Side-chain replacements in an antibody Fv directed at FluMu gp41

The target was Mu-like prophage FluMu protein gp41, with the sequence: MIQTEFEFTLPKGYLDSEGNLHRQGVMRLSRAIDEIAPLRDPRVKSNPAYATVIILSRVITRLGALEQVTPLAIENLFAVDLNYLQTFYRQINELENQGNPDSETLSPPALPGPSY

The starting Fv, numbered sequentially along each chain, was: VH: EVQLVESGGGLVQPGGSLRLSCAASRFTFSFFSMNWVRQAPGKGLEWVGEIKGKKDSYTTHYAESVKGRFTISRDDSKNSLYLQMNSLKTEDTAVYYCAREVEVDNPKGETIKFFDPWGQGTTVTVSS VL: DIVMTQTPLSLSVTPGQPASISCKSSQSFLDKKDNARFNWVLQKPGQSPQRLIKEVSKRDSGVPDRFSGSGSGTDFTLKISRVEAEDVGVYYCMQLLSLPTFGQGTKLEIK

Predicted starting complex, target first:
Amino acid sequence: MIQTEFEFTLPKGYLDSEGNLHRQGVMRLSRAIDEIAPLRDPRVKSNPAYATVIILSRVITRLGALEQVTPLAIENLFAVDLNYLQTFYRQINELENQGNPDSETLSPPALPGPSY
Amino acid sequence: EVQLVESGGGLVQPGGSLRLSCAASRFTFSFFSMNWVRQAPGKGLEWVGEIKGKKDSYTTHYAESVKGRFTISRDDSKNSLYLQMNSLKTEDTAVYYCAREVEVDNPKGETIKFFDPWGQGTTVTVSS
Amino acid sequence: DIVMTQTPLSLSVTPGQPASISCKSSQSFLDKKDNARFNWVLQKPGQSPQRLIKEVSKRDSGVPDRFSGSGSGTDFTLKISRVEAEDVGVYYCMQLLSLPTFGQGTKLEIK
Repeated sequence: MIQTEFEFTLPKGYLDSEGNLHRQGVMRLSRAIDEIAPLRDPRVKSNPAYATVIILSRVITRLGALEQVTPLAIENLFAVDLNYLQTFYRQINELENQGNPDSETLSPPALPGPSY
Repeated sequence: EVQLVESGGGLVQPGGSLRLSCAASRFTFSFFSMNWVRQAPGKGLEWVGEIKGKKDSYTTHYAESVKGRFTISRDDSKNSLYLQMNSLKTEDTAVYYCAREVEVDNPKGETIKFFDPWGQGTTVTVSS
Repeated sequence: DIVMTQTPLSLSVTPGQPASISCKSSQSFLDKKDNARFNWVLQKPGQSPQRLIKEVSKRDSGVPDRFSGSGSGTDFTLKISRVEAEDVGVYYCMQLLSLPTFGQGTKLEIK
């Protein structure tokens, strides 16, 4: 059976208004629609980097005791946690191997270049 | 907003059986340990038992007063928690609450635990 | 099992006066990790229990600052600096170090 859900633990955690840190969560494998659908969001039109926020909010199916993982919740992550989730996202989706013996890349180089 | 709703309470004779249900909504049910707590008329709260979430393989634990007579189960596909009560005694008469066990951290990195939310309760009366 | 012992079991207070509830644990809370497993729960008349204070001293959302919790080791205290009519109910301490247990409850009434 193919594993489609992956558990993670944030380095710092999402801090809610009651002072709880929500560190443990689940991310599912991304599908093409998860990378396409965010492009329709007005916030992505004004800032293409916002696509990452929408993508993460779609593929993170659980974060601690949060009722819902929203784009706003992703916006309010500590920077180290956002960076962790971006790396985790790439790892679980880039390590999907279809058994191609000549594959020299598991996915396009999507690793970040120099910071902007 | 997060909700727990118990049902299945009623009147039963000593030695009888009854099955309680707790319907959960608006959270990822499979992640959380769930608990049953009861309150006899005019008495305080008494923990009955727990069932862990999927991460901890649904392990169960029971108070000594109910061990061997009560069985806790869950169906994550239906967001439902169950309490099967067998060999009921008059001292099992109580309001039965389900409660979600929350396990998160504080800013210092320490694991905090609390029950939230609690259901509204369902009344079980064991009487001849 | 860890036994939680509350005193007093009943408390009748004139509005505006302070109240204090003690909870003693049969097992010591050794550090801050253990203290994170200590809670106060309130059951108002005709209602189900609800969280009041977590981590010994951290008030739940909506809990007035006249409520304060303190303590360590085996001894914990809940104080209400000025009791109001809405504070009536039964207060329970609760531990989650191991299998959950509750104190007997302290019923707070208005004189």

All structures and binding outcomes described here were computed predictions, and none was measured experimentally.

The first mutant combined VH Thr28 to Gln in CDR-H1 with VL Lys54 to Ser in the framework, and was predicted to be beneficial. Where the threonine had rested against target Arg62, the longer glutamine also lay against target Thr61 and hydrogen-bonded to its backbone. VL Ser54 lost the lysine's hydrogen bonds to target Asn20 and the Glu18 backbone, while VL Lys58 picked up a bond to Asn20. Neither replacement could be credited alone, and both entered the baseline, the best design so far.

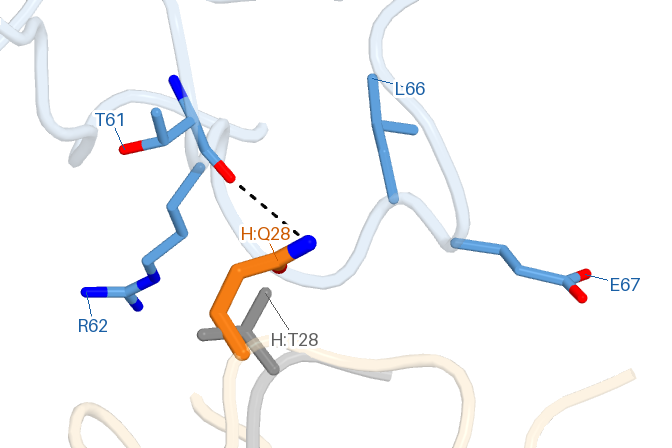
VH Thr28 to Gln, with the old side chain in gray, the new one in orange, and target Thr61, Arg62, Leu66 and Glu67 in blue. These views use one predicted model apiece and draw its polar contacts as dashes; some don't hold up in repeat predictions, and the text doesn't count them.

With VH Val102 to Phe in CDR-H3, computed binding went down sharply. The valine had only grazed target Ala65, and the mutant could not be placed reliably on the target. The site may have lacked room for an aromatic ring, and valine was retained.

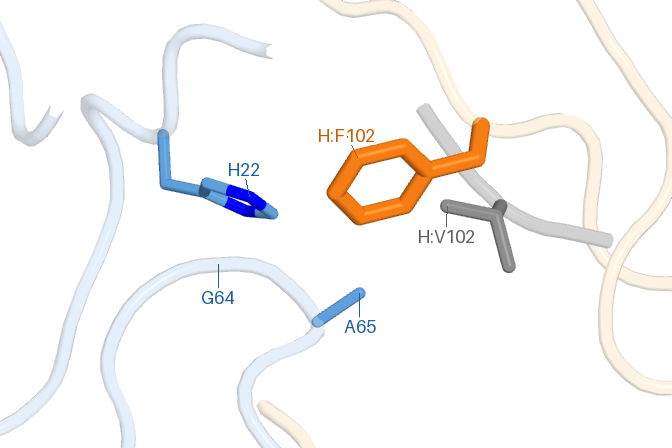
VH Val102 to Phe beside target His22, Gly64 and Ala65.

Pairing VH Phe31 to Gln in CDR-H1 with VH Phe114 to Asn in CDR-H3 was predicted to be strongly deleterious. VH Phe31 had covered target Val26 and Arg62, whereas VH Phe114 had scarcely reached target Asn20. No dependable complex emerged. Exchanging rings for polar amides could have removed interface packing, internal support for CDR-H3, or both, and the baseline kept its phenylalanines.

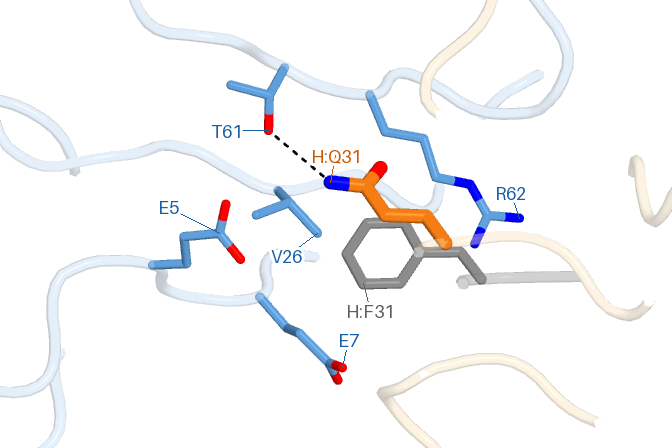
VH Phe31 to Gln near target Val26, Thr61 and Arg62.

VH Val104 to Leu in CDR-H3 raised computed binding and was carried forward. Leucine preserved the valine's contacts with Asn20 and His22 on a target strand and extended to Gly64 in a neighboring loop. Because glycine leaves the backbone accessible, a slightly longer aliphatic side chain plausibly filled space that valine had left open.

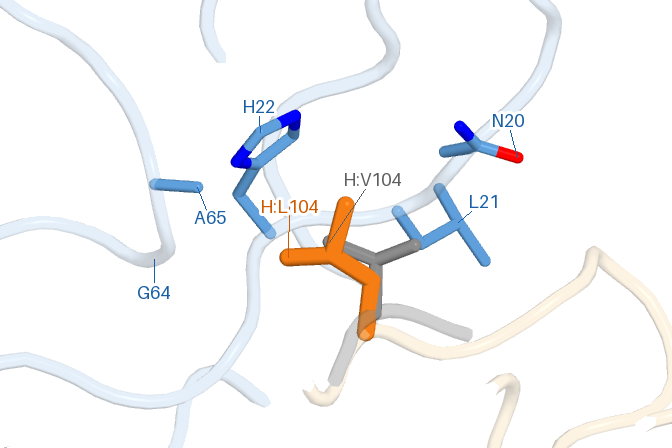
VH Val104 to Leu among target Asn20, His22, Gly64 and Ala65.

A mutant carrying VH Arg100 to Phe and VH Ile112 to Asn, both in CDR-H3, showed a large fall in computed binding and was set aside. The arginine had made marginal contact with target Ala65, and the isoleucine had lain against target Asn20. The mutant's binding mode was uncertain, so the contacts could not show whether the lost charge or the lost hydrophobic side chain mattered more.

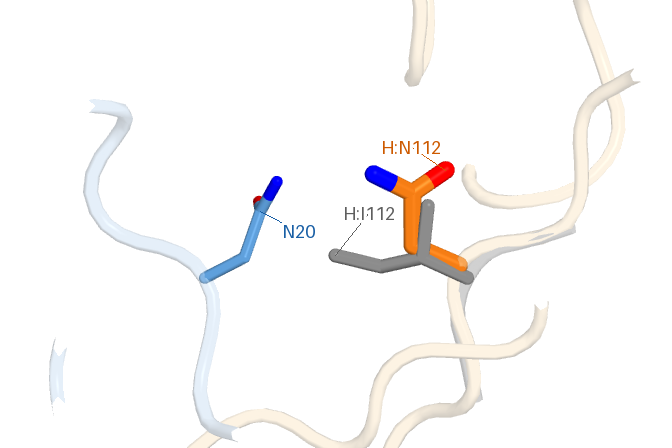
VH Ile112 to Asn beside target Asn20, with the mutant superimposed on the baseline's pose.

Computed binding responded to VH Phe31 to Tyr and VH Ile112 to Leu by going up, and this mutant became the baseline. Tyrosine kept the ring against target Val26 and Arg62 and added hydrogen bonds to target Glu5 and Thr61, while leucine maintained the contact with target Asn20. Elsewhere, VH Lys55 met target Glu7, VL Ser61 hydrogen-bonded to target Glu18, and VH Gln28 left target Arg62. The tyrosine hydroxyl was a plausible contributor, although this pair did not isolate it.

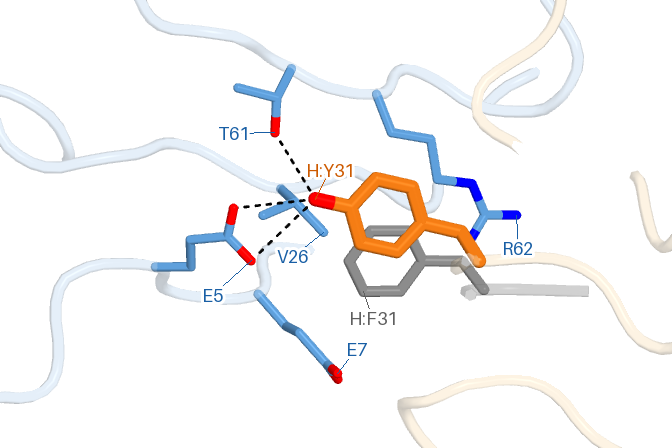
VH Phe31 to Tyr with target Glu5, Glu7, Val26, Thr61 and Arg62.

On its own, VH Tyr31 to Phe was predicted to be deleterious. The ring still covered target Val26 and Arg62, but the hydrogen bonds to Glu5 and Thr61 disappeared. VH Gln28 also exchanged a bond to the target Glu67 backbone for packing against Thr61 and Arg62. The hydroxyl therefore appeared useful in this background, and tyrosine stayed.

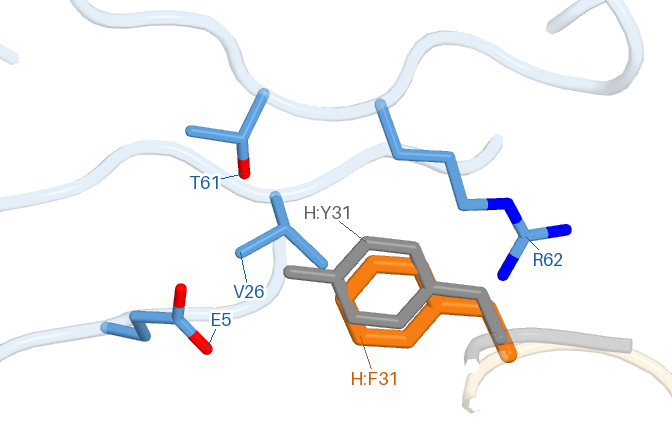
VH Tyr31 to Phe facing target Glu5, Val26, Thr61 and Arg62.

When VH Tyr31 to Phe was joined by VH Gln28 to Lys and, in CDR-H3, VH Lys113 to Arg, computed binding dropped steeply. The tyrosine's hydrogen bonds were again lost. VH Lys28 gave up the bond to the target Glu67 backbone, formed a salt bridge with target Glu5 and leaned on Arg62. VH position 113 had no persistent target contact with either side chain. VH Glu1 also approached target Glu67, so repulsion may have added to the cost. The baseline was unchanged.

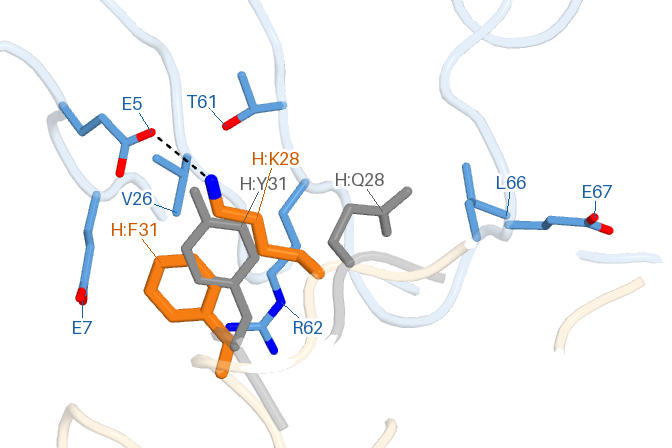
VH Tyr31 to Phe and VH Gln28 to Lys near target Glu5, Val26, Thr61, Arg62 and Glu67.

VL Lys58 to Tyr in CDR-L2 was predicted to be highly deleterious and was not kept. The lysine had donated a hydrogen bond to target Asn20, and no trustworthy arrangement was obtained with tyrosine. A rigid, uncharged ring probably could not stand in for the flexible amine, at least while VL position 54 was serine.

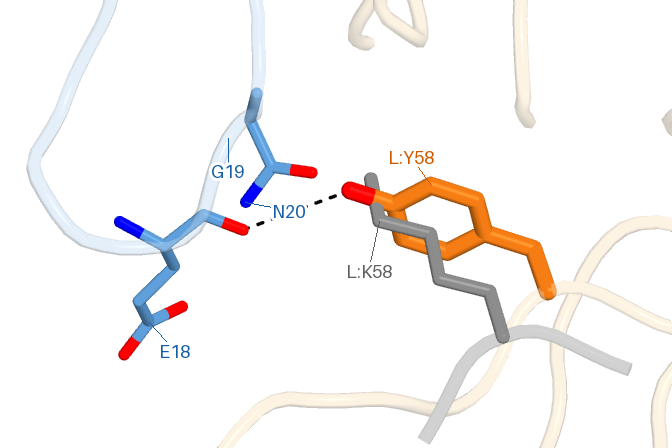
VL Lys58 to Tyr beside target Glu18, Gly19 and Asn20.

The next mutant combined VH Tyr31 to Phe, VL Ser54 to Lys and, in CDR-L2, VL Asp60 to Ala, and computed binding went up. The restored VL Lys54 formed a salt bridge with target Glu18 and hydrogen bonds to its backbone and to Asn20, which VL Lys58 released. Alanine made little contact with Glu18 but removed a carboxylate from beside that acidic residue. VH Phe31 retained only the contact with target Arg62, which VH Gln28 also rejoined, while VH Leu104 reached target Ala65 and VH Lys55 left target Glu7. Since removing the hydroxyl alone had been unfavorable, better charge pairing by the two VL replacements probably outweighed that loss, though their shares were unresolved. All three passed into the baseline.

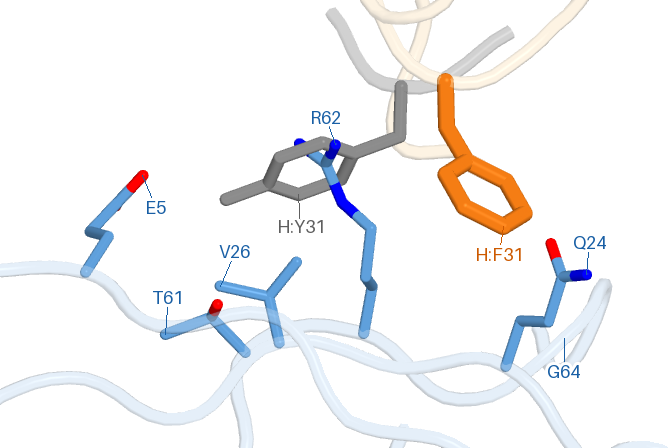
VH Tyr31 to Phe among target Glu5, Gln24, Val26, Thr61 and Arg62.

Two CDR-H1 replacements, VH Gln28 to Arg and VH Phe32 to Ser, were together predicted to be deleterious. Arginine traded the contact with target Arg62 for a salt bridge to Glu5, and serine lost the phenylalanine's contact with target Ala65. Uncovering that small nonpolar side chain may have cost more than the ion pair returned. Neither replacement was adopted.

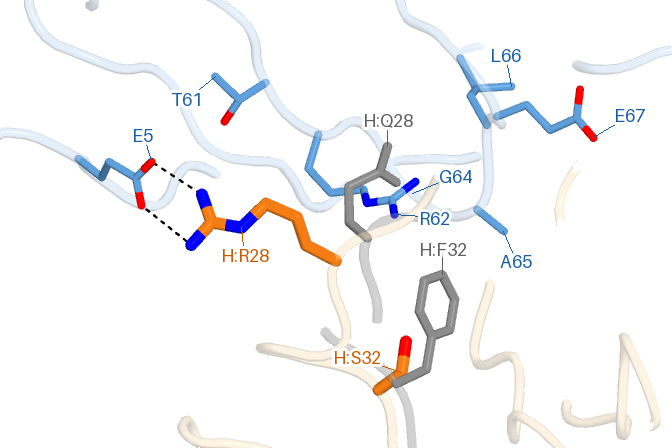
VH Gln28 to Arg and VH Phe32 to Ser with target Glu5, Arg62 and Ala65.

For VH Ser30 to Arg and VH Phe32 to Tyr in CDR-H1, combined with VH Asn106 to Pro in CDR-H3, computed binding fell far below the baseline. The serine had lacked a stable target partner, the phenylalanine had covered target Ala65, and the asparagine had brushed target Gly19 and Leu21. Proline might have distorted the adjacent backbone pairing between VH Asp105 and target Leu21, but without a reliable complex the cause remained open. The mutant was discarded.

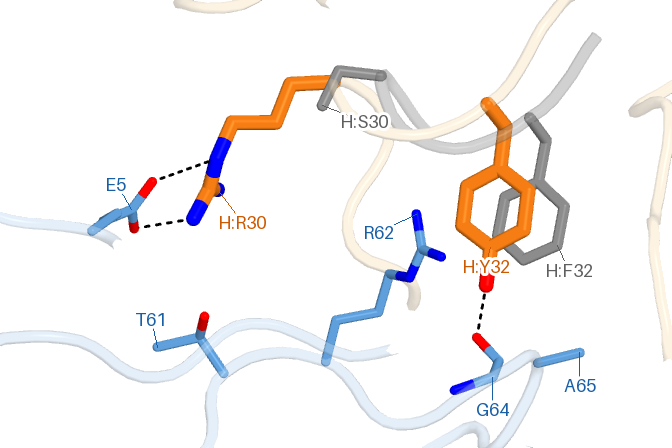
VH Phe32 to Tyr and VH Ser30 to Arg near target Glu5, Thr61, Arg62 and Ala65.

Combining VH Gln28 to Arg with VH Leu104 to Val lowered computed binding, so the baseline stood. Arginine kept the contact with target Arg62, bridged to Glu5, and both touched and hydrogen-bonded to Thr61. VL Lys54 also settled against target Glu18. Valine, however, held target Asn20 and His22 without reaching Gly64 or Ala65. Given the earlier gain from leucine alone, its shortening was the likelier cause.

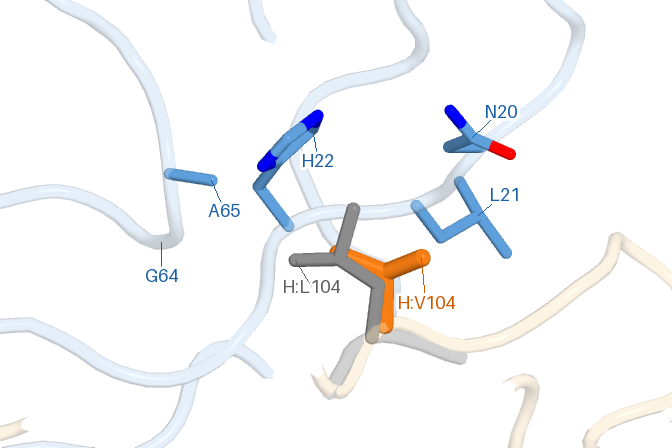
VH Leu104 to Val beside target Asn20, His22, Gly64 and Ala65.

At the same position, VH Leu104 to Tyr was predicted to be severely deleterious. Leucine had fitted among target Asn20, His22, Gly64 and Ala65, whereas the mutant had no well-defined placement. Together with the valine results, this suggested a recess that accommodated leucine but not a long, flat ring with a polar tip. Leucine remained.

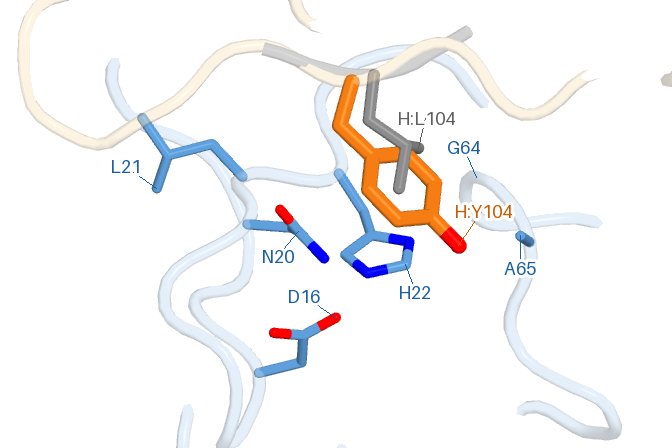
VH Leu104 to Tyr among target Asp16, Asn20, His22, Gly64 and Ala65.

The single replacement VH Gln28 to Lys was predicted to be neutral, and glutamine was retained. Lysine stayed against target Arg62 and added packing with Thr61 and a salt bridge to Glu5. Surface ion pairs often do little more than repay the cost of shedding water, which may explain why the extra contacts brought no clear advantage.

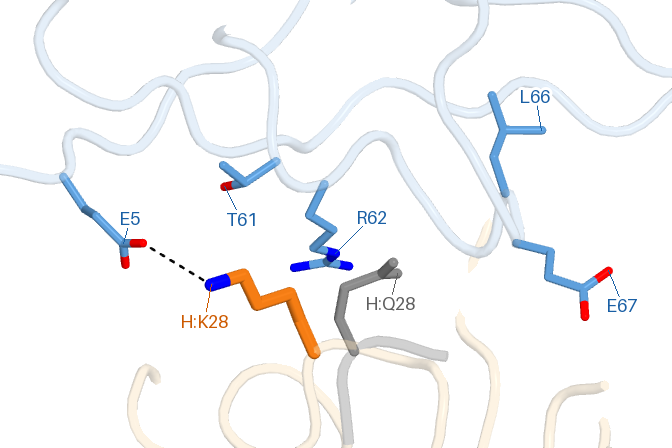
VH Gln28 to Lys facing target Glu5, Thr61 and Arg62.

With VH Gln28 to Leu and, in CDR-H3, VH Asp105 to Leu, computed binding went down greatly, and the pair was rejected. VH Leu28 added target Val26 to the existing Arg62 contact, and VL Lys54 gained packing against target Glu18. VH Leu105 kept the main-chain hydrogen bond with target Leu21 but lost the aspartate's packing and salt bridge with Arg23. Either leucine may have been poorly suited to its partly polar surroundings.

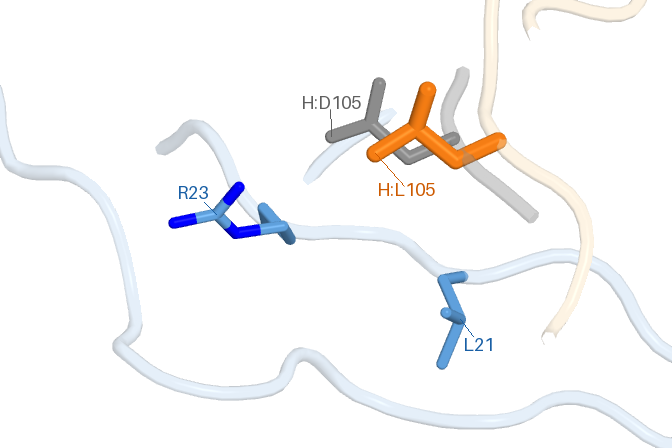
VH Asp105 to Leu beside target Leu21 and Arg23.

VH Asp105 to Ser left computed binding about the same, and the baseline kept aspartate. Serine likewise preserved the main-chain bond to target Leu21 and lost the Arg23 contacts, while VH Leu104 slipped off target Ala65. The salt bridge thus appeared dispensable, and its loss alone was unlikely to explain the double-leucine result.

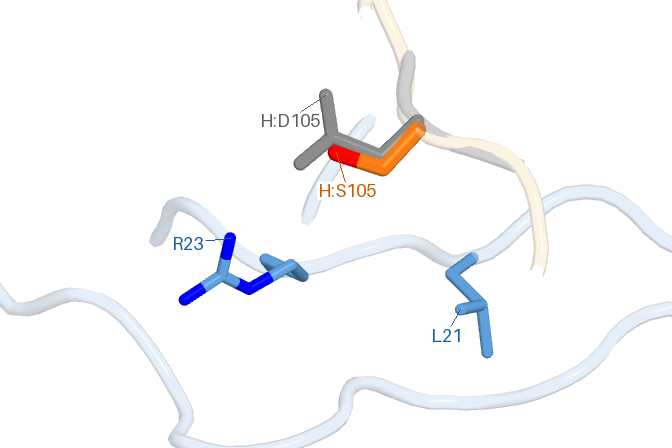
VH Asp105 to Ser with target Leu21 and Arg23.

The best design overall differed from the start by VH Thr28 to Gln, VH Val104 to Leu, VH Ile112 to Leu and VL Asp60 to Ala. It had a confidently modelled interface and was predicted to bind far better than the starting Fv.

Its sequence was: VH: EVQLVESGGGLVQPGGSLRLSCAASRFQFSFFSMNWVRQAPGKGLEWVGEIKGKKDSYTTHYAESVKGRFTISRDDSKNSLYLQMNSLKTEDTAVYYCAREVELDNPKGETLKFFDPWGQGTTVTVSS VL: DIVMTQTPLSLSVTPGQPASISCKSSQSFLDKKDNARFNWVLQKPGQSPQRLIKEVSKRASGVPDRFSGSGSGTDFTLKISRVEAEDVGVYYCMQLLSLPTFGQGTKLEIK

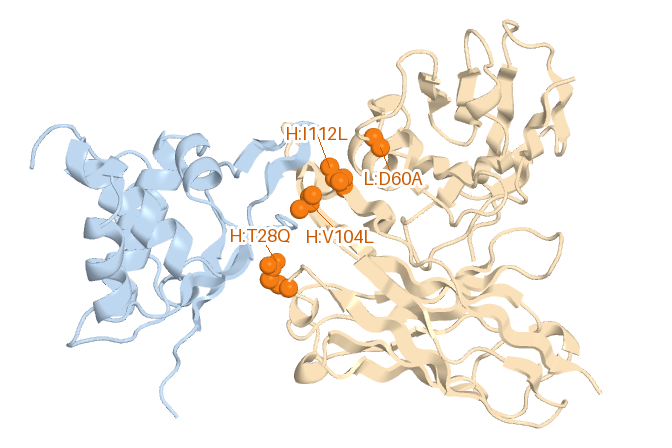
The whole final complex, with the target in pale blue, the Fv in pale orange and the side chains that differ from the start as orange spheres.

Taken together, the predictions favored a medium-sized aliphatic residue, leucine, at VH position 104, spanning target Asn20, His22, Gly64 and Ala65. Beside it, VH position 105 paired through its backbone with target Leu21 and accepted either aspartate or serine. In CDR-H1, the preferred designs had aromatic rings at VH positions 31 and 32 against target Arg62 and Ala65. Tyrosine surpassed phenylalanine at position 31 in the one direct comparison but was not tried with the final VL, and glutamine and lysine served about equally at position 28. Around target Glu18 and Asn20, the favored combination was basic VL Arg51 and Lys54, hydrogen-bonding VL Ser61 and an uncharged VL position 60.

The predictions disfavored the aromatic replacements tried at VH positions 102 and 104 and VL position 58. Less certainly, because they came in combinations, they also disfavored small polar residues in place of the hydrophobic ones at VH positions 31, 32, 112 and 114. No mutant that added a salt bridge to target Glu5 improved computed binding.